Side-chain swaps in a minibinder for dihydropteroate synthase

The target is dihydropteroate synthase from Actinomycetes.

Target sequence: MINDVSGGKSDPEMLSYVSTLTVPYILMHWRGPSNIMNTLTDYNDVVADVTSEISKQADVAVAAGIARERIAIDPGIGFAKTVDQNWPILKHLDVLEGLGLPILMGASRKKFLGELLAKDGVARDSDERESATTAISTLMAARGLWAVRVHDVKPSSDAIAVVDRIAKTS

Starting binder sequence: GKIKIIPEMDLGDVKSDKEKKEAVEKIIKILEEYPVIVLINLEDADDDFIEKLKKIKKSYDGVFVAGNATAKIAKKFFQ

Co-folded model of the target and the binder:
């Protein structure tokens, strides 16, 4: 499996190379490298624009010879987005799901969680965000997303086990 | 279906033989404890570290390249 955080934009040879493989390809929403991405947060409708930009790059990947069945997508929480812009993406996942591609949610320990949990104007430290991360893993598992990316596997694994056990109850 | 877990692994700087050994041990430990998909950032991986990762790939299912790699670096791992 290859995870391309650039969505095929950073290396002009990546999509053609991946087309020679059989492995799954994860395509993330990306507007630019980390040193400038925080200036690339101008959207009309962040949910629609992120979905459209991912759809366009998925089409570019298919045109390069990557079978659509190999593609999974990642909305890129915290990449080229303000803290507040991440929440509409999580609320309106049905729009991204409308592309019919498997979704990877990578929201673990990110800044928007630290700002949510701020005390006296101080954002919570990254290593203190694991309970909030586990809440997102629980919601994504209940929704039936393809995958979550997390720092601490155990609490998310336990949360997924609970969701699966409830779902199996007649 | 069952939602998949992808560990966000902090391997640190993987330059010295000690650092490479510690990174390999972290990867193997999580592959042995959980049915996970491990994605590894190869952006700054040297040829020696890539060869160690290819050995893990032979012994365990689900070891994969993270997307900060160039096509050149990705070719070294999948060949």
């Amino acid at each position: 499996m290859i995870n391309d955080v650039s969505g095929g934009k950073s290396d002009p040879e990546m999509l053609s190379y991946v087309s020679t493989l059989t492995v799954p390809y994860i395509l993330m929403h990306w507007r630019g490298p980390s040193n400038i991405m925080n200036t690339l947060t101008d959207y009309n409708d962040v949910v629609a624009d992120v979905t459209s930009e991912i759809s366009k790059q998925a089409d570019v990947a298919v045109a390069a010879g990557i079978a659509r069945e190999r593609i999974a997508i990642d909305p890129g929480i915290g990449f080229a987005k303000t803290v507040d812009q991440n929440w509409p993406i999580l609320k309106h996942l049905d729009v991204l799901e409308g592309l019919g591609l498997p979704i990877l949610m990578g929201a673990s320990r990110k800044k928007f969680l630290g700002e949510l949990l701020a005390k006296d104007g101080v954002a919570r430290d990254s290593d203190e965000r694991e309970s909030a991360t586990t809440a997102i893993s629980t919601l994504m598992a209940a929704r039936g997303l393809w995958a979550v990316r997390v720092h601490d596997v155990k609490p998310s694994s336990d949360a997924i086990a609970v969701v699966d056990r409830i779902a199996k109850t007649s | 279906g069952k939602i998949k877990i992808i560990p966000e692994m902090d391997l640190g700087d993987v330059k010295s033989d000690k650092e490479k050994k510690e990174a390999v041990e972290k990867i193997i430990k999580i592959l042995e404890e959980y049915p996970v998909i491990v994605l590894i950032n190869l952006e700054d991986a040297d040829d020696d570290f890539i060869e160690k990762l290819k050995k893990i790939k032979k012994s365990y299912d689900g070891v994969f390249v993270a997307g900060n790699a160039t096509a050149k670096i990705a070719k070294k791992f999948f060949q």

All structures here are predicted, and every outcome is computed from them rather than measured.

The first step combines Pro7Ala in the binder's first strand with Phe78Tyr in its third helix. Pro7 rests on target Val153, and Phe78 on target Ile2, Leu21 and Val23. The pair is predicted to stabilize the complex and becomes the baseline. Tyr78 keeps the nonpolar contacts and adds a hydrogen bond to the backbone of target Met1, while Ala7 only grazes Val150 and Val153. A hydroxyl finding a partner beside a hydrophobic patch could explain the gain, though neither swap is tested alone.

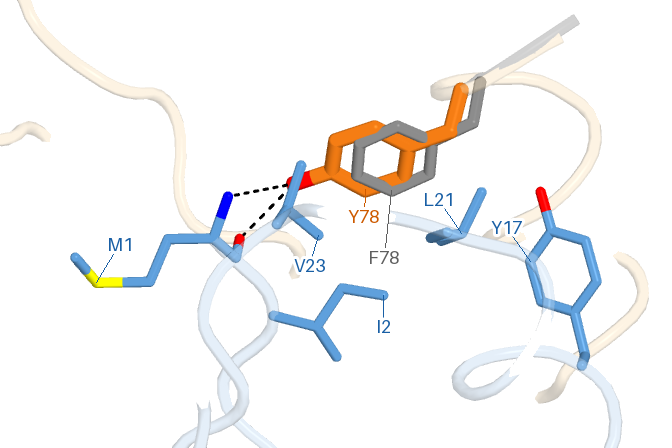
Phe78Tyr near target Met1, Ile2, Leu21 and Val23, with the old side chain in gray, the new one in orange and target residues in blue. Here and below, any dashes link polar atoms that lie close in one sampled model; only those that persist from model to model count as bonds in the text.

Ile5Tyr alters a first-strand residue that packs against target Val153, Ser156, Ser157 and Ile160. This design ranks far lower and is dropped. Tyr5 reaches target Val148 and hydrogen-bonds to the Ser156 backbone, but loses Val153, and binder Lys4 and Glu8 also lose packing. The ring is probably too bulky to lie against this target helix without disturbing the binder's strand.

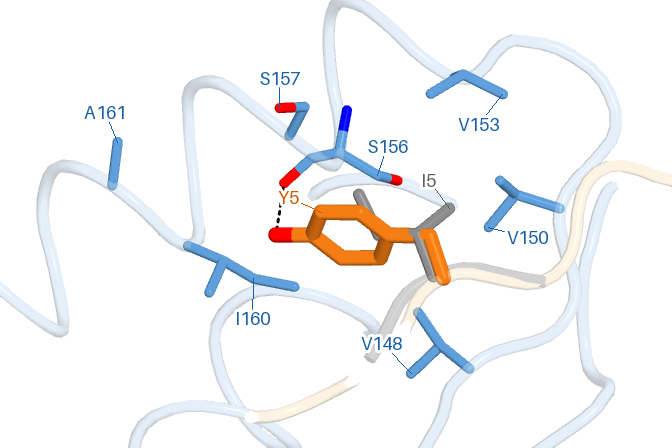
Ile5Tyr among target Val148, Val153, Ser156, Ser157 and Ile160.

The next step pairs Lys4Glu with Ile30Leu. Lys4, in the first strand, forms backbone hydrogen bonds with target Trp146 and Val148 and packs on Trp146 and Ala147; Ile30, in the first helix, hardly reaches target Val153. Expected affinity is essentially unchanged, so the baseline stays. Glu4 loses the Trp146 packing but keeps the backbone bonds, and Leu30 settles onto Val153. The two effects may be small or may cancel.

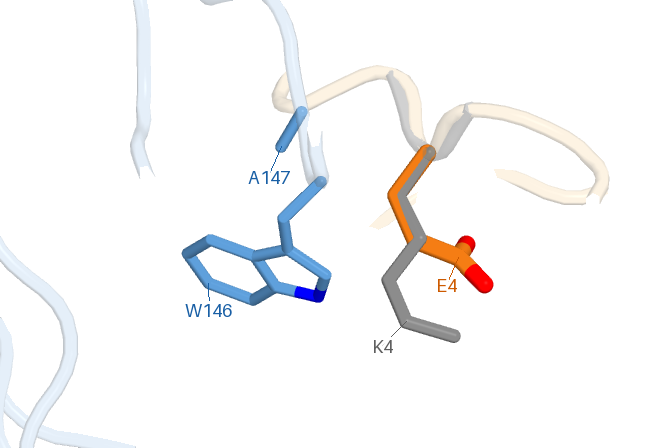
Lys4Glu beside target Trp146 and Ala147.

Leu39Gln puts an amide in the binder's second strand, where leucine contacts target Asn3 and Arg149. The variant ranks level with the baseline and is not kept. Gln39 only brushes those residues, which suggests that leucine's packing on these polar neighbors contributes little.

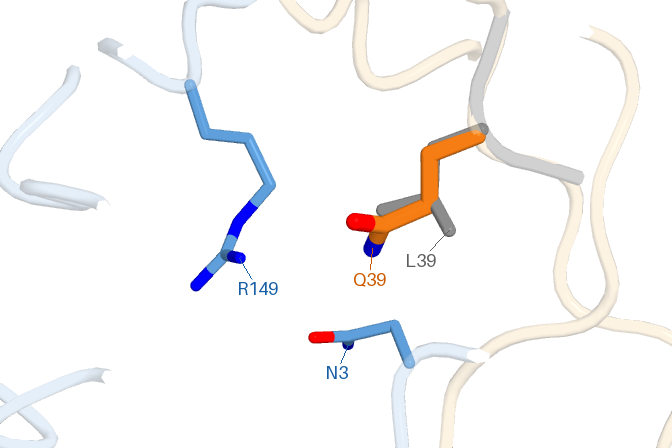
Leu39Gln near target Asn3 and Arg149.

Binder Ile3, in the loop before the first strand, lies on a hydrophobic patch of target Met140, Ala141, Leu145, Ala147 and Ile160. Swapping it by Ile3Leu has no clear effect on predicted stability, and isoleucine remains. Leu3 covers the same patch and adds Trp146 and Val148. The patch appears indifferent to where the side chain branches.

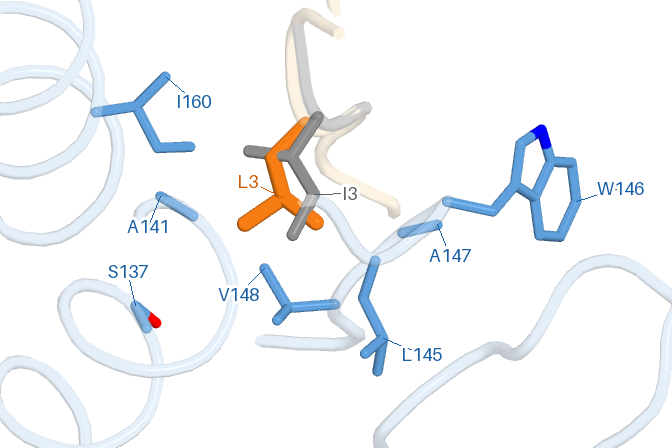
Ile3Leu against target Ala141, Leu145, Trp146, Ala147, Val148 and Ile160.

Ala69Val enlarges a binder loop residue that just reaches target Met14. The ranking holds steady, and the swap is set aside. Val69 likewise only skims Met14, so its extra carbons probably bury little. A salt bridge appears elsewhere, between binder Lys2 and target Asp164, without evident benefit.

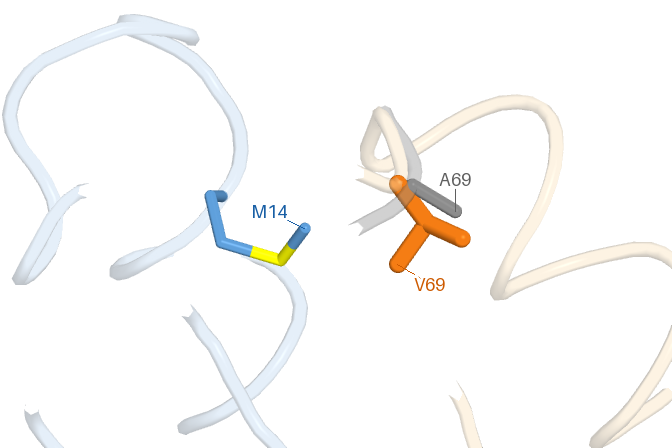
Ala69Val next to target Met14.

Ile5Phe and Phe64Tyr are then made together. Ile5 sits against the target helix from Val153 to Ile160, and Phe64, in the third strand, has only slight contact with target Met1. The combination is predicted to destabilize the complex severely and is discarded. Tyr64 packs on Met1, while Phe5 trades Val153 for Val148, as Tyr5 does. That parallel points to the ring at position 5 as the likely cause, although a role for Tyr64 cannot be excluded.

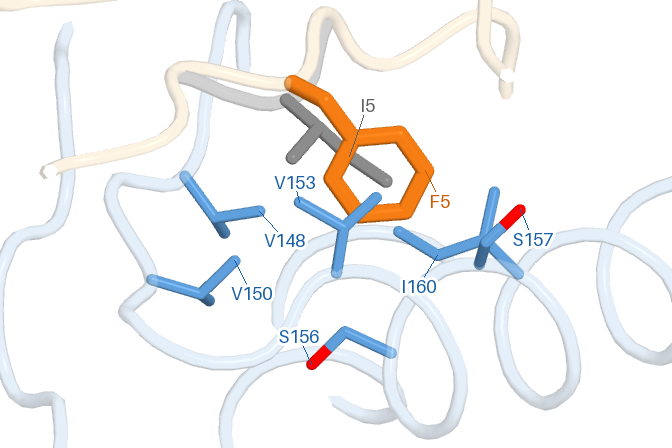
Ile5Phe among target Val148, Val153, Ser156, Ser157 and Ile160.

Another step joins Ile3Val, on the hydrophobic patch around target Ala141, with Val65Thr, at a third-strand residue loosely touching target Met1, Ile2 and Asn3. It ranks neither higher nor lower, leaving the baseline in place. The shorter Val3 gives up Met140 and Leu145 but picks up Val148, and Thr65 hydrogen-bonds to the backbone of Met1 and Asn3. Those bonds may offset lost packing, or both swaps may simply be tolerated.

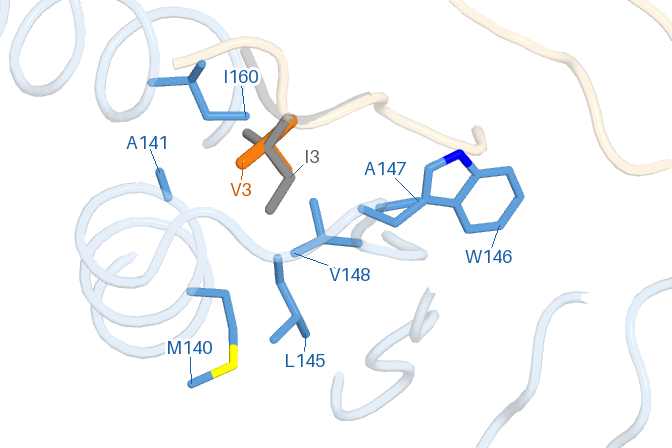
Ile3Val with target Met140, Ala141, Leu145, Ala147, Val148 and Ile160.

Ile6Lys introduces a charge into the first strand, where isoleucine packs on target Leu104, Ala147 and Arg149 and forms backbone hydrogen bonds with Val148 and Val150. The swap is expected to reduce affinity and is rejected. Lys6 keeps all these contacts and extends to target Met1 and Trp146, while binder Lys4 loses its packing on Trp146. A positive charge in largely nonpolar surroundings, close to Arg149, probably costs more than the added contact returns.

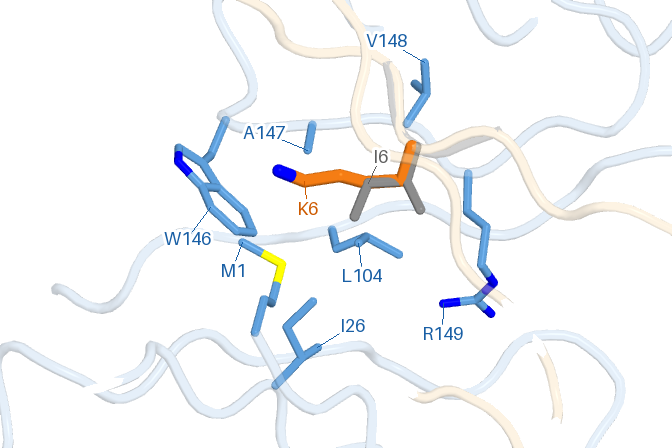
Ile6Lys amid target Met1, Leu104, Trp146, Ala147 and Arg149.

Lys75Glu reverses the charge of a third-helix residue lying on target Tyr17. Predicted stability is about the same, and lysine is retained. Glu75 also packs on Tyr17, so the contact seems to depend on the side chain's carbon stem more than its charged tip.

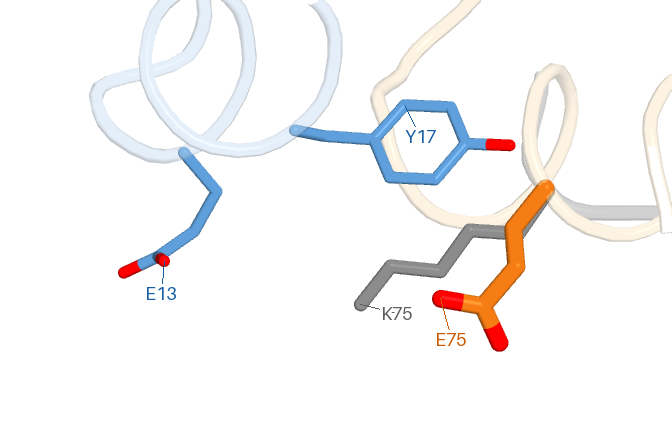
Lys75Glu near target Glu13 and Tyr17.

Ile3Met returns to the binder residue covering target Met140, Ala141, Leu145, Ala147 and Ile160. The design ranks alongside the baseline and does not replace it. Met3 holds these contacts and adds Val148, while binder Ile6 slips off Ala147. With leucine and valine also accepted, the patch seems to take a range of nonpolar shapes.

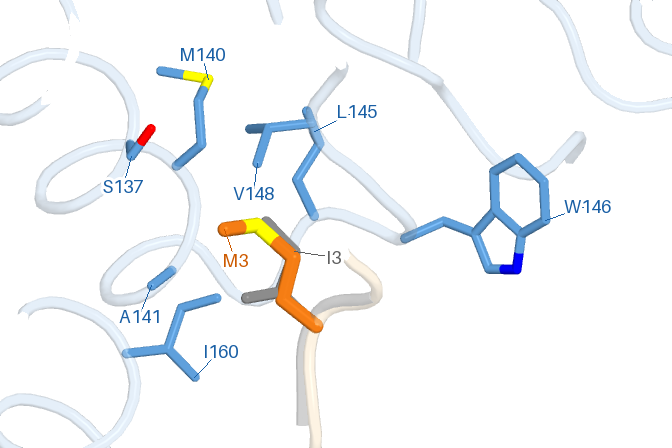
Ile3Met against target Met140, Ala141, Leu145, Val148 and Ile160.

Asn68Gln and Thr70Asp both fall in the loop before the binder's third helix. Asn68 lightly touches target Val5, Ser6 and Ser10, and Thr70 does the same with Asp11 and Met14. No real change in affinity is expected, and neither swap is carried forward. Gln68 only grazes target Asn3, and Asp70 sits near the like charge of Asp11. Any repulsion is apparently mild, perhaps because water screens it.

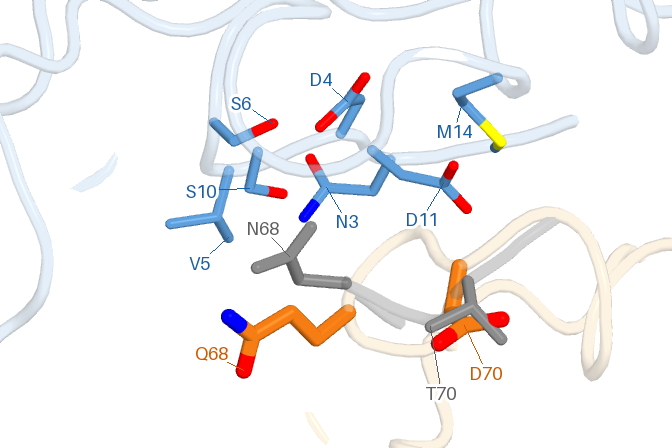
Asn68Gln and Thr70Asp near target Asn3, Val5, Ser6, Ser10, Asp11 and Met14.

Lys4Arg keeps the positive charge on the binder residue that packs on target Trp146 and Ala147. The ranking scarcely moves, so Lys4 stays. Arg4 reproduces both the packing and the backbone bonds to Trp146 and Val148, and its larger head group finds no new partner.

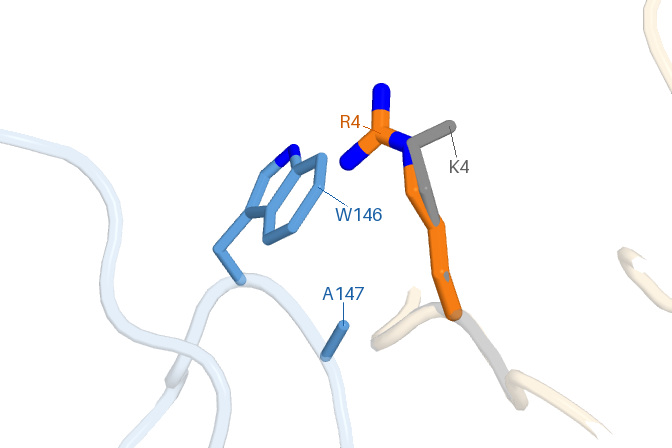
Lys4Arg beside target Trp146 and Ala147.

Lys4Gln removes that charge beside target Trp146, and the accompanying Ala69Ile enlarges the residue at the edge of target Met14. Together they are predicted to leave stability much as it is, and the baseline stands. Gln4 loses the Trp146 packing, while Ile69 now packs on Met14. Every residue tried at position 4 preserves the backbone bonds, which probably matter more than the side chain.

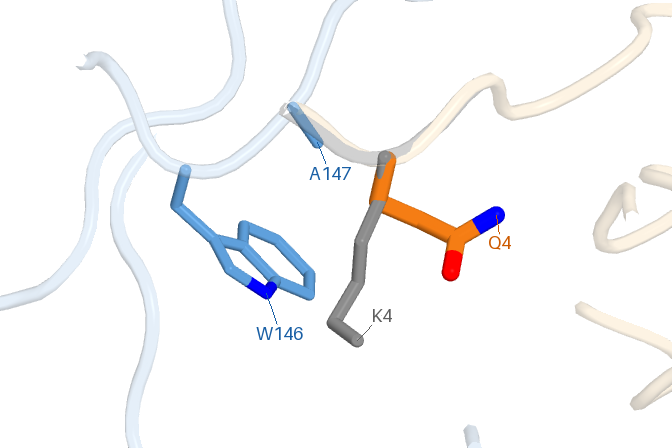
Lys4Gln beside target Trp146 and Ala147.

Asn68Trp places a large ring where the binder's asparagine skims target Val5, Ser6 and Ser10. The variant ranks about equal to the baseline and is not adopted. Trp68 packs on target Val5 and Phe79, and the contacts do not explain why this brings no gain.

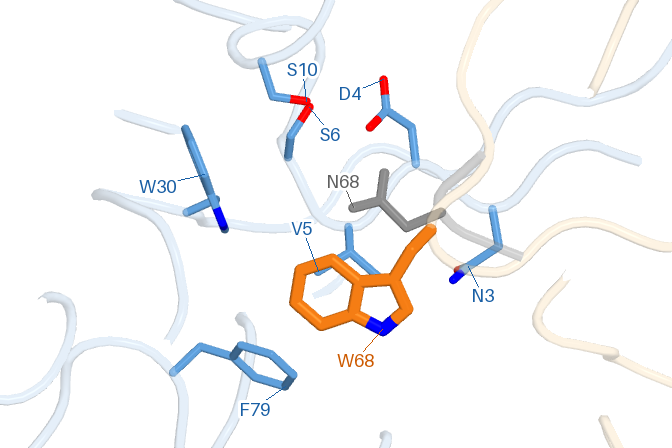
Asn68Trp near target Val5, Ser6, Ser10 and Phe79.

Asn68Thr replaces the same loosely placed asparagine, near target Val5, Ser6 and Ser10, with a small branched residue. This swap is expected to enhance affinity, and it joins the baseline. Thr68 forms a backbone hydrogen bond with target Asn3, and binder Phe64 gains one with Met1, although Leu39 loses its packing on Arg149. Threonine favors an extended backbone and may help the binder pair with the target's N-terminal strand in a way that glutamine and tryptophan do not.

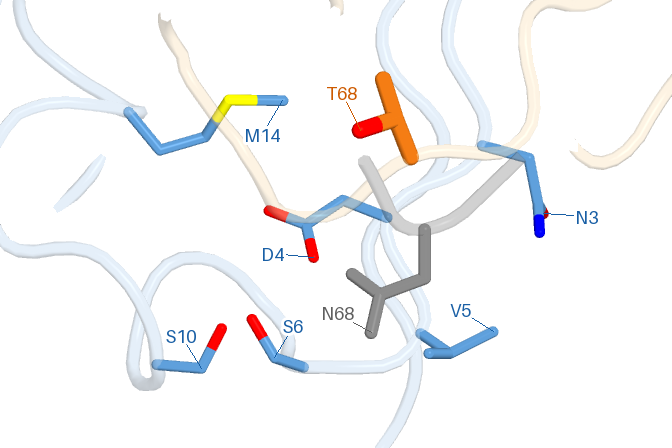
Asn68Thr near target Asn3, Asp4, Val5, Ser6 and Ser10.

The best design therefore carries Pro7Ala, Asn68Thr and Phe78Tyr. It ranks far higher than the start, and its interface is predicted with confidence.

Final binder sequence: GKIKIIAEMDLGDVKSDKEKKEAVEKIIKILEEYPVIVLINLEDADDDFIEKLKKIKKSYDGVFVAGTATAKIAKKFYQ

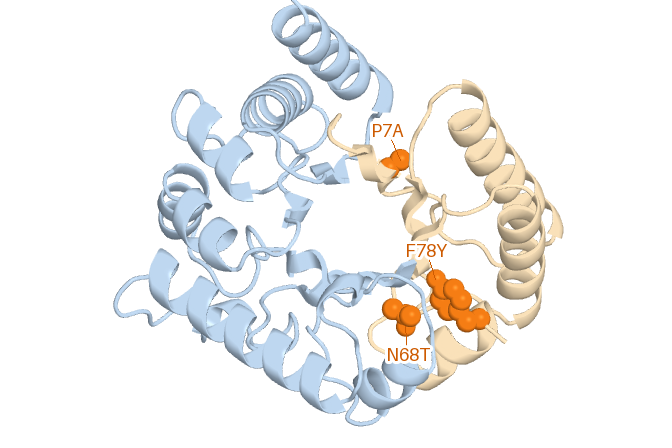
The final complex, with the target in pale blue, the binder in pale orange and the side chains that differ from the start as orange spheres.

The predictions favor a binder that pairs its backbone with two target strands. Binder positions 4, 6 and 8 hydrogen-bond along target Trp146 to Val150, and positions 64, 66 and 68 along Met1 to Asn3, with threonine the best residue tried at 68. Isoleucine is preferred at 5, against the helix bearing target Ile160, and at 6, against Leu104 and Ala147. Position 3 accepts several nonpolar side chains. Tyrosine at 78, introduced with alanine at 7, covers target Ile2, Leu21 and Val23 while bonding to the Met1 backbone. The final model also has salt bridges from binder Lys2 to target Asp164 and from Glu8 to Arg149, plus Tyr34 packing on the target helix at Val153, though none of these binder residues is varied. Positions 4, 39, 69 and 75 tolerate the swaps tried. The predictions argue against aromatic rings at 5 and lysine at 6, and they show that added contacts alone need not raise a design's rank.